# Shaping a minibinder against a EutP/PduV family protein

A tryptophan projects from a helix of the target, the EutP/PduV family microcompartment system protein of Enterococcus malodoratus, offering a broad ring for a binder to pack against. The binder here is a helical miniprotein of 91 residues. All complexes are computed models, and all outcomes are predictions drawn from them rather than measurements.

Target sequence: MRRHIMIMGPANSGKSTAANWLNETNRTLKKTQDTIYGKYTIDTPSAYLENDWMYRYLFSISQTAGRLLCLVDGKRTTNLYPPNFVKAFNCPAVGLIKSPDTEDEKRIAIEYLKAAGVDEWYVFDLKDEKLKTMKDQWIAELGGKDEVYH

Starting binder: DDDDDEEEEKVMQKLLKALEKAFKSGEKIVKKSKDKKSDEEIKKQLEELFKQKEKSFRDSNKDSDVDFDEVESIFDNAFDNTIDYVIAKRQ

Predicted starting complex, target first:
């Protein structure tokens, strides 16, 4: 059942945009208080990162996830992720940094990810060919490659 | 087939939604109970909640190709995680 990329992050960090990007859809970007499910994604509400009861839900649904995608924005003054948060999950994490305007914003975003326990990240730029390659690789790891052994 | 994959995804979305509803309902039970109920009473209510949500999912999807042993494991782990949280929070 590890068929999804679980998307987390603060409000306005680009979670729904990332879901559309991964699913290759163009759905309306709506604020909801519920998790949004796509073919390849589980897009979780930002409020669940602020509610430690709902952390247990996040841990539980991650059993159906092959990867965590942690969105972050260096313009925020506080880190939404608890310390070492991703260490409680049983799949690898990768960070996506919302469009930093300065090197300080990028540095702050990296600090937030490191504090959360994330040690691999990319700037979320849809025109970046390396990121497009990583997208294809992450999706391939979820489905056809894992179901077909060579 | 792509059609078979789409039907499996729809069943998976129903599973995840049922689990989400179980956690939201469980939060209400714990918040309303605070100091009014014992840990054992809360545990019993949570157990019945997660069992009810699992049963409802199984009944609605019994003809699907989903692995119901895995579904049971997911709901059992979810219940266990809520109990661990209740114990830790009330210390």
């Amino acid at each position: 059942m590890r068929r999804h990329i679980m998307i987390m992050g603060p409000a306005n960090s680009g979670k729904s945009t990332a879901a559309n990007w991964l699913n290759e859809t163009n759905r309306t970007l709506k604020k909801t208080q519920d998790t949004i499910y796509g073919k390849y994604t589980i897009d979780t509400p930002s409020a669940y990162l602020e509610n430690d009861w709902m952390y247990r839900y996040l841990f539980s649904i991650s059993q159906t996830a092959g990867r965590l995608l942690c969105l972050v924005d260096g313009k925020r003054t506080t880190n939404l992720y608890p310390p070492n948060f991703v260490k409680a999950f049983n799949c690898p994490a990768v960070g996506l940094i919302k469009s930093p305007d300065t090197e300080d914003e990028k540095r702050i975003a990296i600090e937030y990810l490191k504090a959360a326990g994330v040690d691999e990240w990319y700037v979320f730029d849809l025109k970046d060919e390396k990121l497009k390659t990583m997208k294809d690789q992450w999706i391939a790891e979820l489905g056809g490659k894992d179901e077909v052994y060579h | 087939d792509d059609d078979d994959d789409e039907e499996e995804e729809k069943v998976m979305q129903k599973l995840l939604k049922a689990l989400e509803k179980a956690f939201k309902s469980g939060e209400k039970i714990v918040k309303k109970s605070k100091d009014k109920k014992s840990d054992e009473e809360i545990k019993k209510q949570l157990e019945e909640l997660f069992k009810q949500k699992e049963k409802s999912f199984r009944d609605s999807n019994k003809d699907s190709d989903v692995d119901f042993d895995e579904v049971e494991s997911i709901f059992d782990n979810a219940f266990d995680n809520t109990i661990d949280y209740v114990i830790a929070k009330r210390q």

That tryptophan, Trp53, meets both helix 1 and helix 3 of the binder. Helix 1 also runs past target Tyr48 and Tyr57 and along a loop that includes Asp34 to Lys39. Each round is compared with the reference, meaning the best design so far.

## Polar contacts of the two helices

With Glu20Trp + Glu27Leu, the binder may well hold the target far less avidly, as predicted against the starting design. There, binder Glu20 hydrogen-bonds to target Thr35 and Tyr48, despite the like charge of nearby Asp34, and binder Glu27 hydrogen-bonds to target Asn51 while resting on Trp53. The variant cannot be placed reliably on the target. Trading those hydrogen bonds for hydrophobic bulk is a plausible cause, though neither change is tested alone.

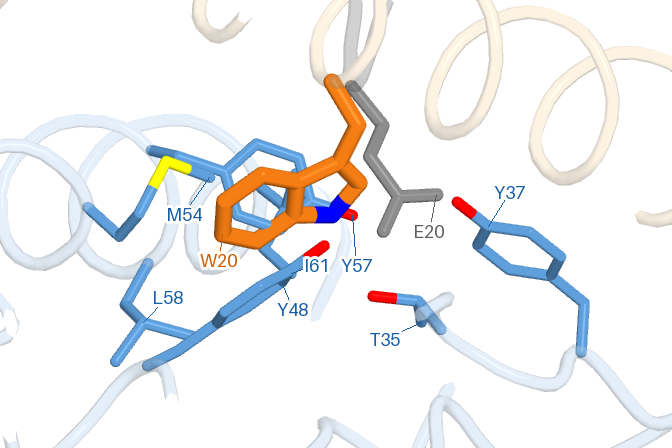
Glu20Trp laid onto the earlier pose near target Thr35, Tyr48 and Tyr57, with the old side chain gray, the new one orange and target residues blue. Only one of the repeated predictions is pictured each time, with dashes for its possible hydrogen bonds; some don't hold up in repeat predictions, and the text doesn't count them.

Applied to the reference, Glu9Trp + Tyr85Gln is predicted to strongly disfavor binding. Binder Glu9 lies against target Lys39, while binder Tyr85 hydrogen-bonds to Asp52 and leans on Trp53 and Arg56. Glutamine probably cannot cover the surface that the ring does, but the variant's placement is uncertain and either change could be responsible. The starting design remains the reference.

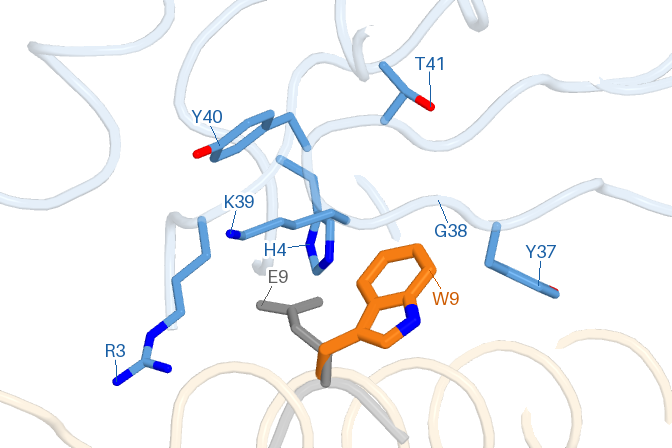
Glu9Trp laid onto the earlier pose, with target Arg3, Tyr37, Gly38 and Lys39.

## Beside target Phe59 and Tyr48

With Ser33Ala + Asn77Tyr, the binder likely ranks far above the reference. Binder position 33 makes no lasting target contact before or after. On helix 3, Asn77 only grazes target Gln63, whereas Tyr77 lies across Phe59, Ser60 and Gln63. This wider contact is an appealing explanation, although Ala33 could contribute by stabilizing its own helix. Binder Glu9 loses its contact with target Lys39. Both changes are carried forward.

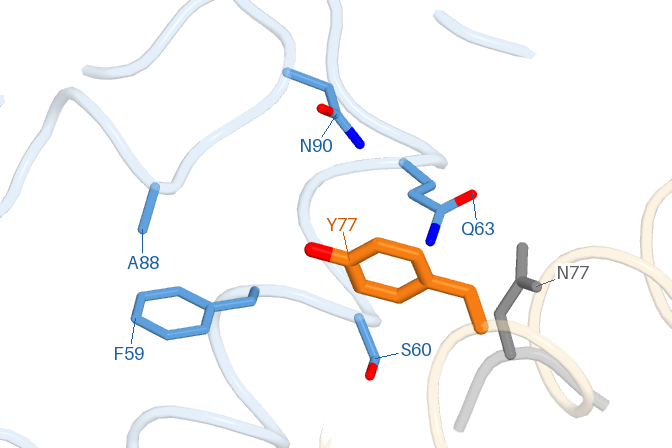
Asn77Tyr with target Phe59, Ser60 and Gln63.

According to the structural model, Lys24Phe sharply decreases binding to the target. Binder Lys24 only brushes target Tyr48 in the reference, so its contacts do not explain why the variant lacks a dependable binding mode. The lysine does pair with target Asp34 in the starting model, hinting that its charge may matter. It stays.

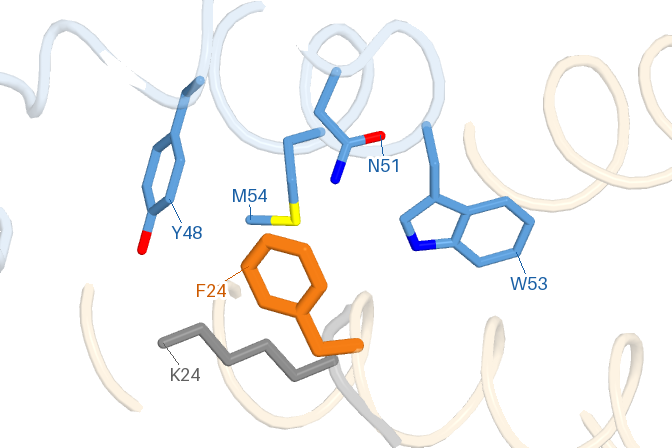
Lys24Phe laid onto the earlier pose, with target Tyr48, Asn51, Trp53 and Met54.

## Around target Tyr37 and Tyr57

Against the target, the Leu16Ala variant is predicted to perform better than the reference. Binder Leu16 touches target Tyr37, Ile42 and Ile61, while the smaller alanine sits against Thr35. Nearby, binder Glu9 gains a hydrogen bond to the backbone of target Lys39, and binder Gln13 stops packing against Tyr37. Removing hydrophobic contact is often costly, but here less bulk may let helix 1 settle more comfortably along the loop. Ala16 is kept.

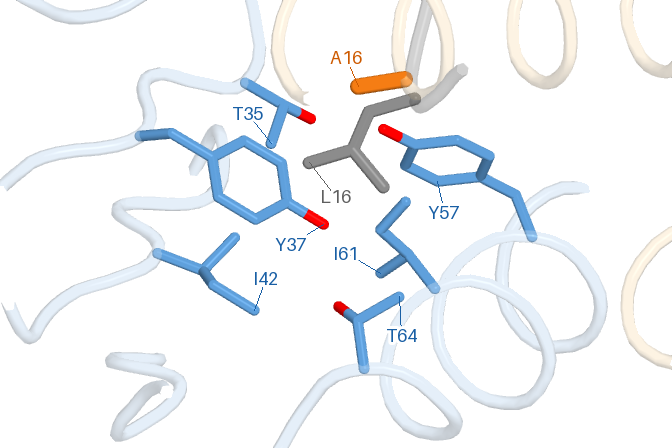
Leu16Ala with target Thr35, Tyr37, Ile42 and Ile61.

With Leu19Ile + Tyr85His, the binder is expected to bind much less avidly. Binder Leu19 rests on target Tyr57, and Tyr85 still engages target Asp52, Trp53 and Arg56. No trustworthy complex emerges for the variant, which is dropped. Both changes look mild, yet isoleucine branches closer to the backbone and histidine has a shorter reach than tyrosine, so either could spoil the fit.

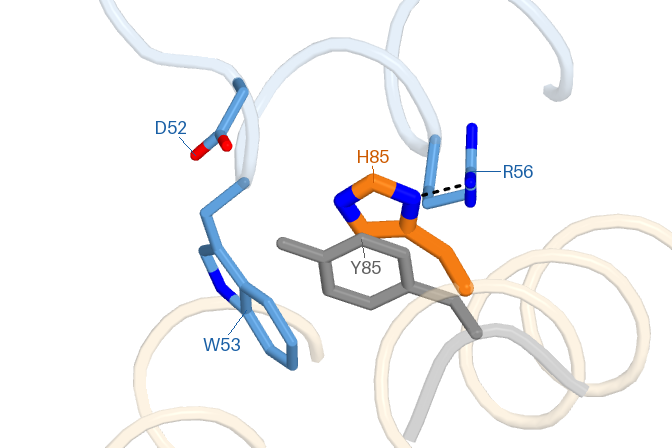
Tyr85His with target Asp52, Trp53 and Arg56.

Applied to the reference, Asp4Trp + Met12Phe is about binding-neutral in the model. Binder position 4 has no stable target contact with either side chain. Binder Met12 touches target Met1, Tyr37 and Thr64, whereas Phe12 touches His4 and Tyr37, and neighboring Gln13 regains its packing on that tyrosine. One set of contacts seems to substitute for another, and the reference stands.

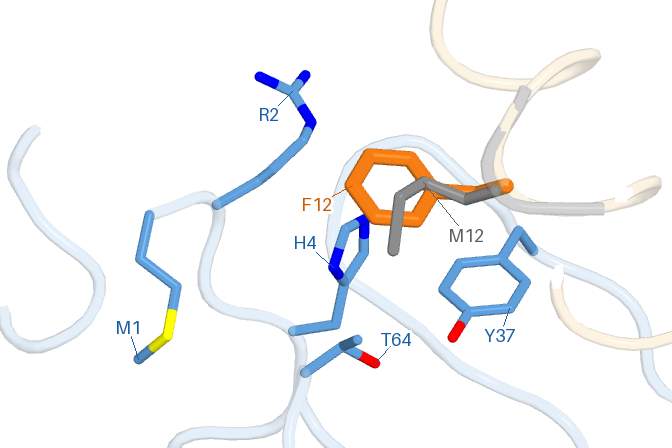
Met12Phe with target Met1, His4, Tyr37 and Thr64.

## Along the face of helix 3

With Asp4Ser + Ala78Asp, the binder likely ranks far below the reference. Binder Asp4 has no steady partner, and Ala78 just reaches target Ser60. The variant's position on the target is unresolved. A carboxylate forced into a tight, poorly hydrated space at position 78 is a reasonable suspect, but the paired changes leave that unproven. Neither is kept.

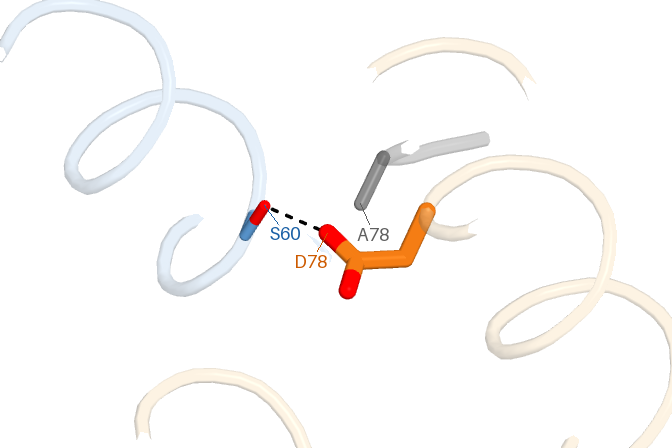
Ala78Asp with target Ser60.

According to the structural model, Thr82Leu leaves binding essentially unaffected. Binder Thr82 contacts target Trp53. Leucine keeps that contact and also reaches Arg56, but binder Asn81 loses its own contact with that arginine. The gain and loss may cancel, and threonine stays.

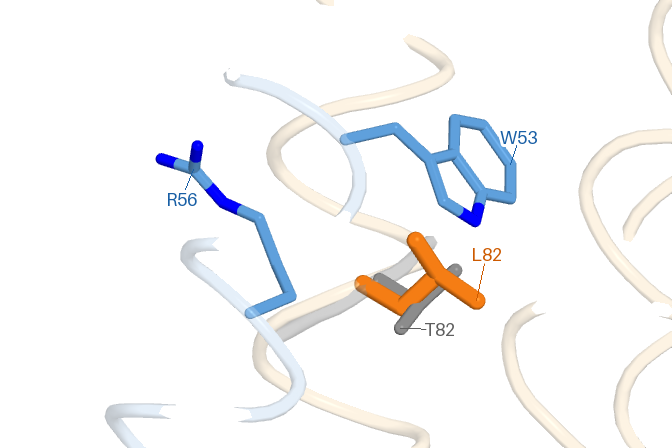
Thr82Leu with target Trp53 and Arg56.

The Glu70Phe variant is computed to perform on par with the reference. Binder Glu70 touches target Met1, and phenylalanine adds Gln63 and Thr64. Among other shifts, the salt bridge to target Asp34 passes from binder Lys17 to Lys24, and binder Phe23 leaves target Ser60. A larger local footprint brings no clear net benefit, so Glu70 remains.

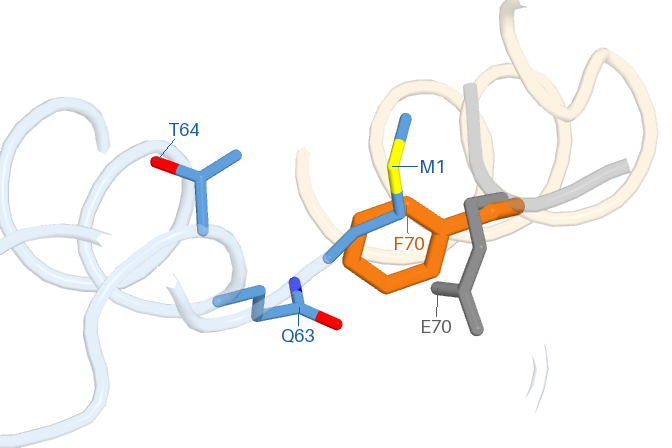
Glu70Phe with target Met1, Gln63 and Thr64.

## The target's loop backbone and the interface rim

With Gln13Asn + Asn81Glu, the modeled binder may well bind more avidly. Binder Gln13 hydrogen-bonds to the backbone of target Thr35 and Tyr37 and touches Ile36. The shorter asparagine keeps the Tyr37 bond and packs against that residue. Binder Glu81, like Asn81, lies against target Arg56, where a negative charge may help even though no salt bridge appears. Binder Glu70 also gains a salt bridge to target Arg3 and a contact with Thr64, which binder Met12 gives up. The credit cannot be divided, and both changes enter the reference.

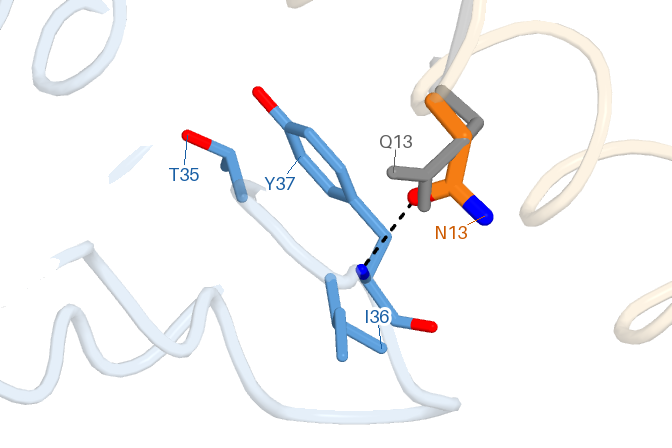
Gln13Asn with target Thr35, Ile36 and Tyr37.

Applied to this reference, Asp5Gly + Tyr77Leu is predicted to be roughly neutral. Glycine forfeits binder Asp5's salt bridge with target Lys39, and Leu77 retains only Gln63 among the tyrosine's partners. In possible compensation, binder Ser73 hydrogen-bonds to target Gln63 and binder Phe23 reaches Trp53. Neither change is adopted.

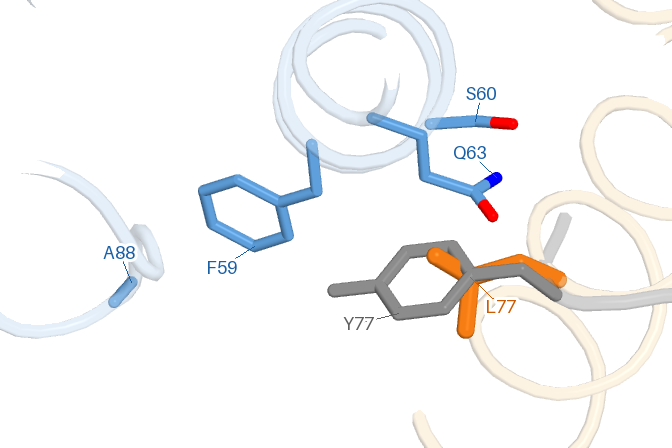
Tyr77Leu with target Phe59, Ser60 and Gln63.

With Tyr77Arg, the binder likely ranks alongside the reference. Arginine's long side chain covers target Phe59, Ser60 and Gln63 as tyrosine does, and the same extra contacts from binder Ser73 and Phe23 appear. This patch apparently does not require an aromatic partner, though Tyr77 is retained.

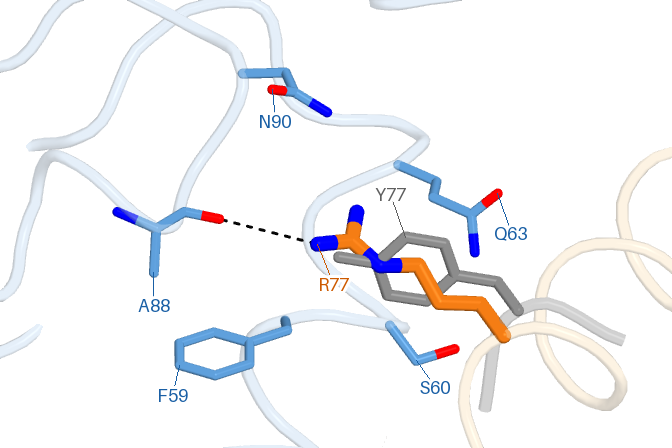
Tyr77Arg with target Phe59, Ser60 and Gln63.

According to the structural model, Asp3Glu leaves binding much as it is. Both side chains are acidic, and neither holds a target contact from the binder's N-terminal tail. The reference is unchanged.

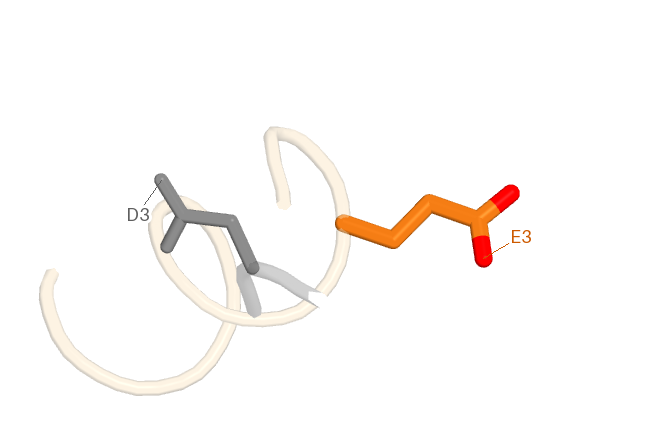
Asp3Glu, with the old binder laid onto the new pose and no target residue close enough to draw.

Against the target, the Asn13Ile variant is predicted to perform worse than the reference. Isoleucine's side chain cannot hydrogen-bond to the backbone of target Tyr37, and it only skims that residue. Binder Glu70 also loses target Arg3 and Thr64, and new contacts from binder Met12, Ala16 and Glu20 apparently do not compensate. The loop backbone seems to prefer a polar partner, so Asn13 stays.

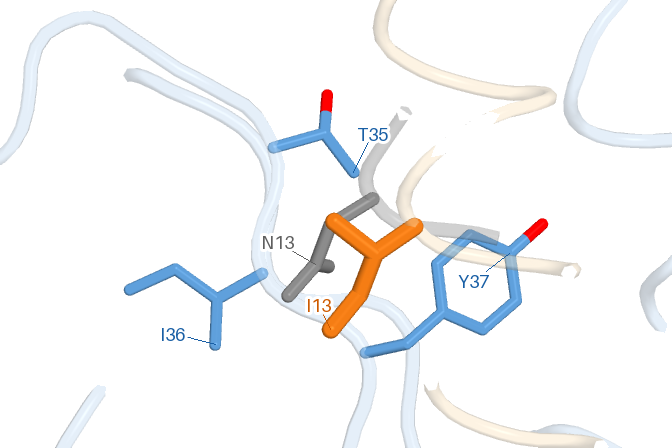
Asn13Ile with target Thr35, Ile36 and Tyr37.

## The whole interface

The best design carries Gln13Asn + Leu16Ala + Ser33Ala + Asn77Tyr + Asn81Glu. It is predicted to bind far better than the starting design, and its interface is modeled with confidence.

Final binder: DDDDDEEEEKVMNKLAKALEKAFKSGEKIVKKAKDKKSDEEIKKQLEELFKQKEKSFRDSNKDSDVDFDEVESIFDYAFDETIDYVIAKRQ

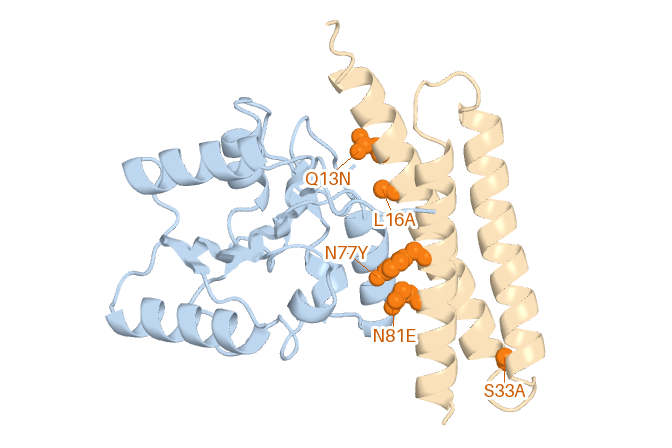
The final complex, with the target pale blue, the binder pale orange and side chains that differ from the start as orange spheres.

The predictions favor a binder that surrounds target Trp53, here using Phe23, Glu27, Val30, Thr82, Tyr85 and Val86, while Leu19 and Glu20 meet target Tyr57. Along the target loop, they favor a hydrogen-bonding amide at binder position 13 and a small side chain at 16. On helix 3, position 77 accepts tyrosine, arginine or leucine reaching target Gln63, and glutamate at 81 is compatible with target Arg56. Extra hydrophobic bulk at 12, 70 or 82 brings no clear gain.

The predictions argue against isoleucine at 13 and phenylalanine in place of Lys24. With less certainty, because the evidence comes from paired changes, they favor keeping tyrosine at 85, leucine at 19, alanine rather than an acid at 78, and glutamates rather than large hydrophobic side chains at 9, 20 and 27.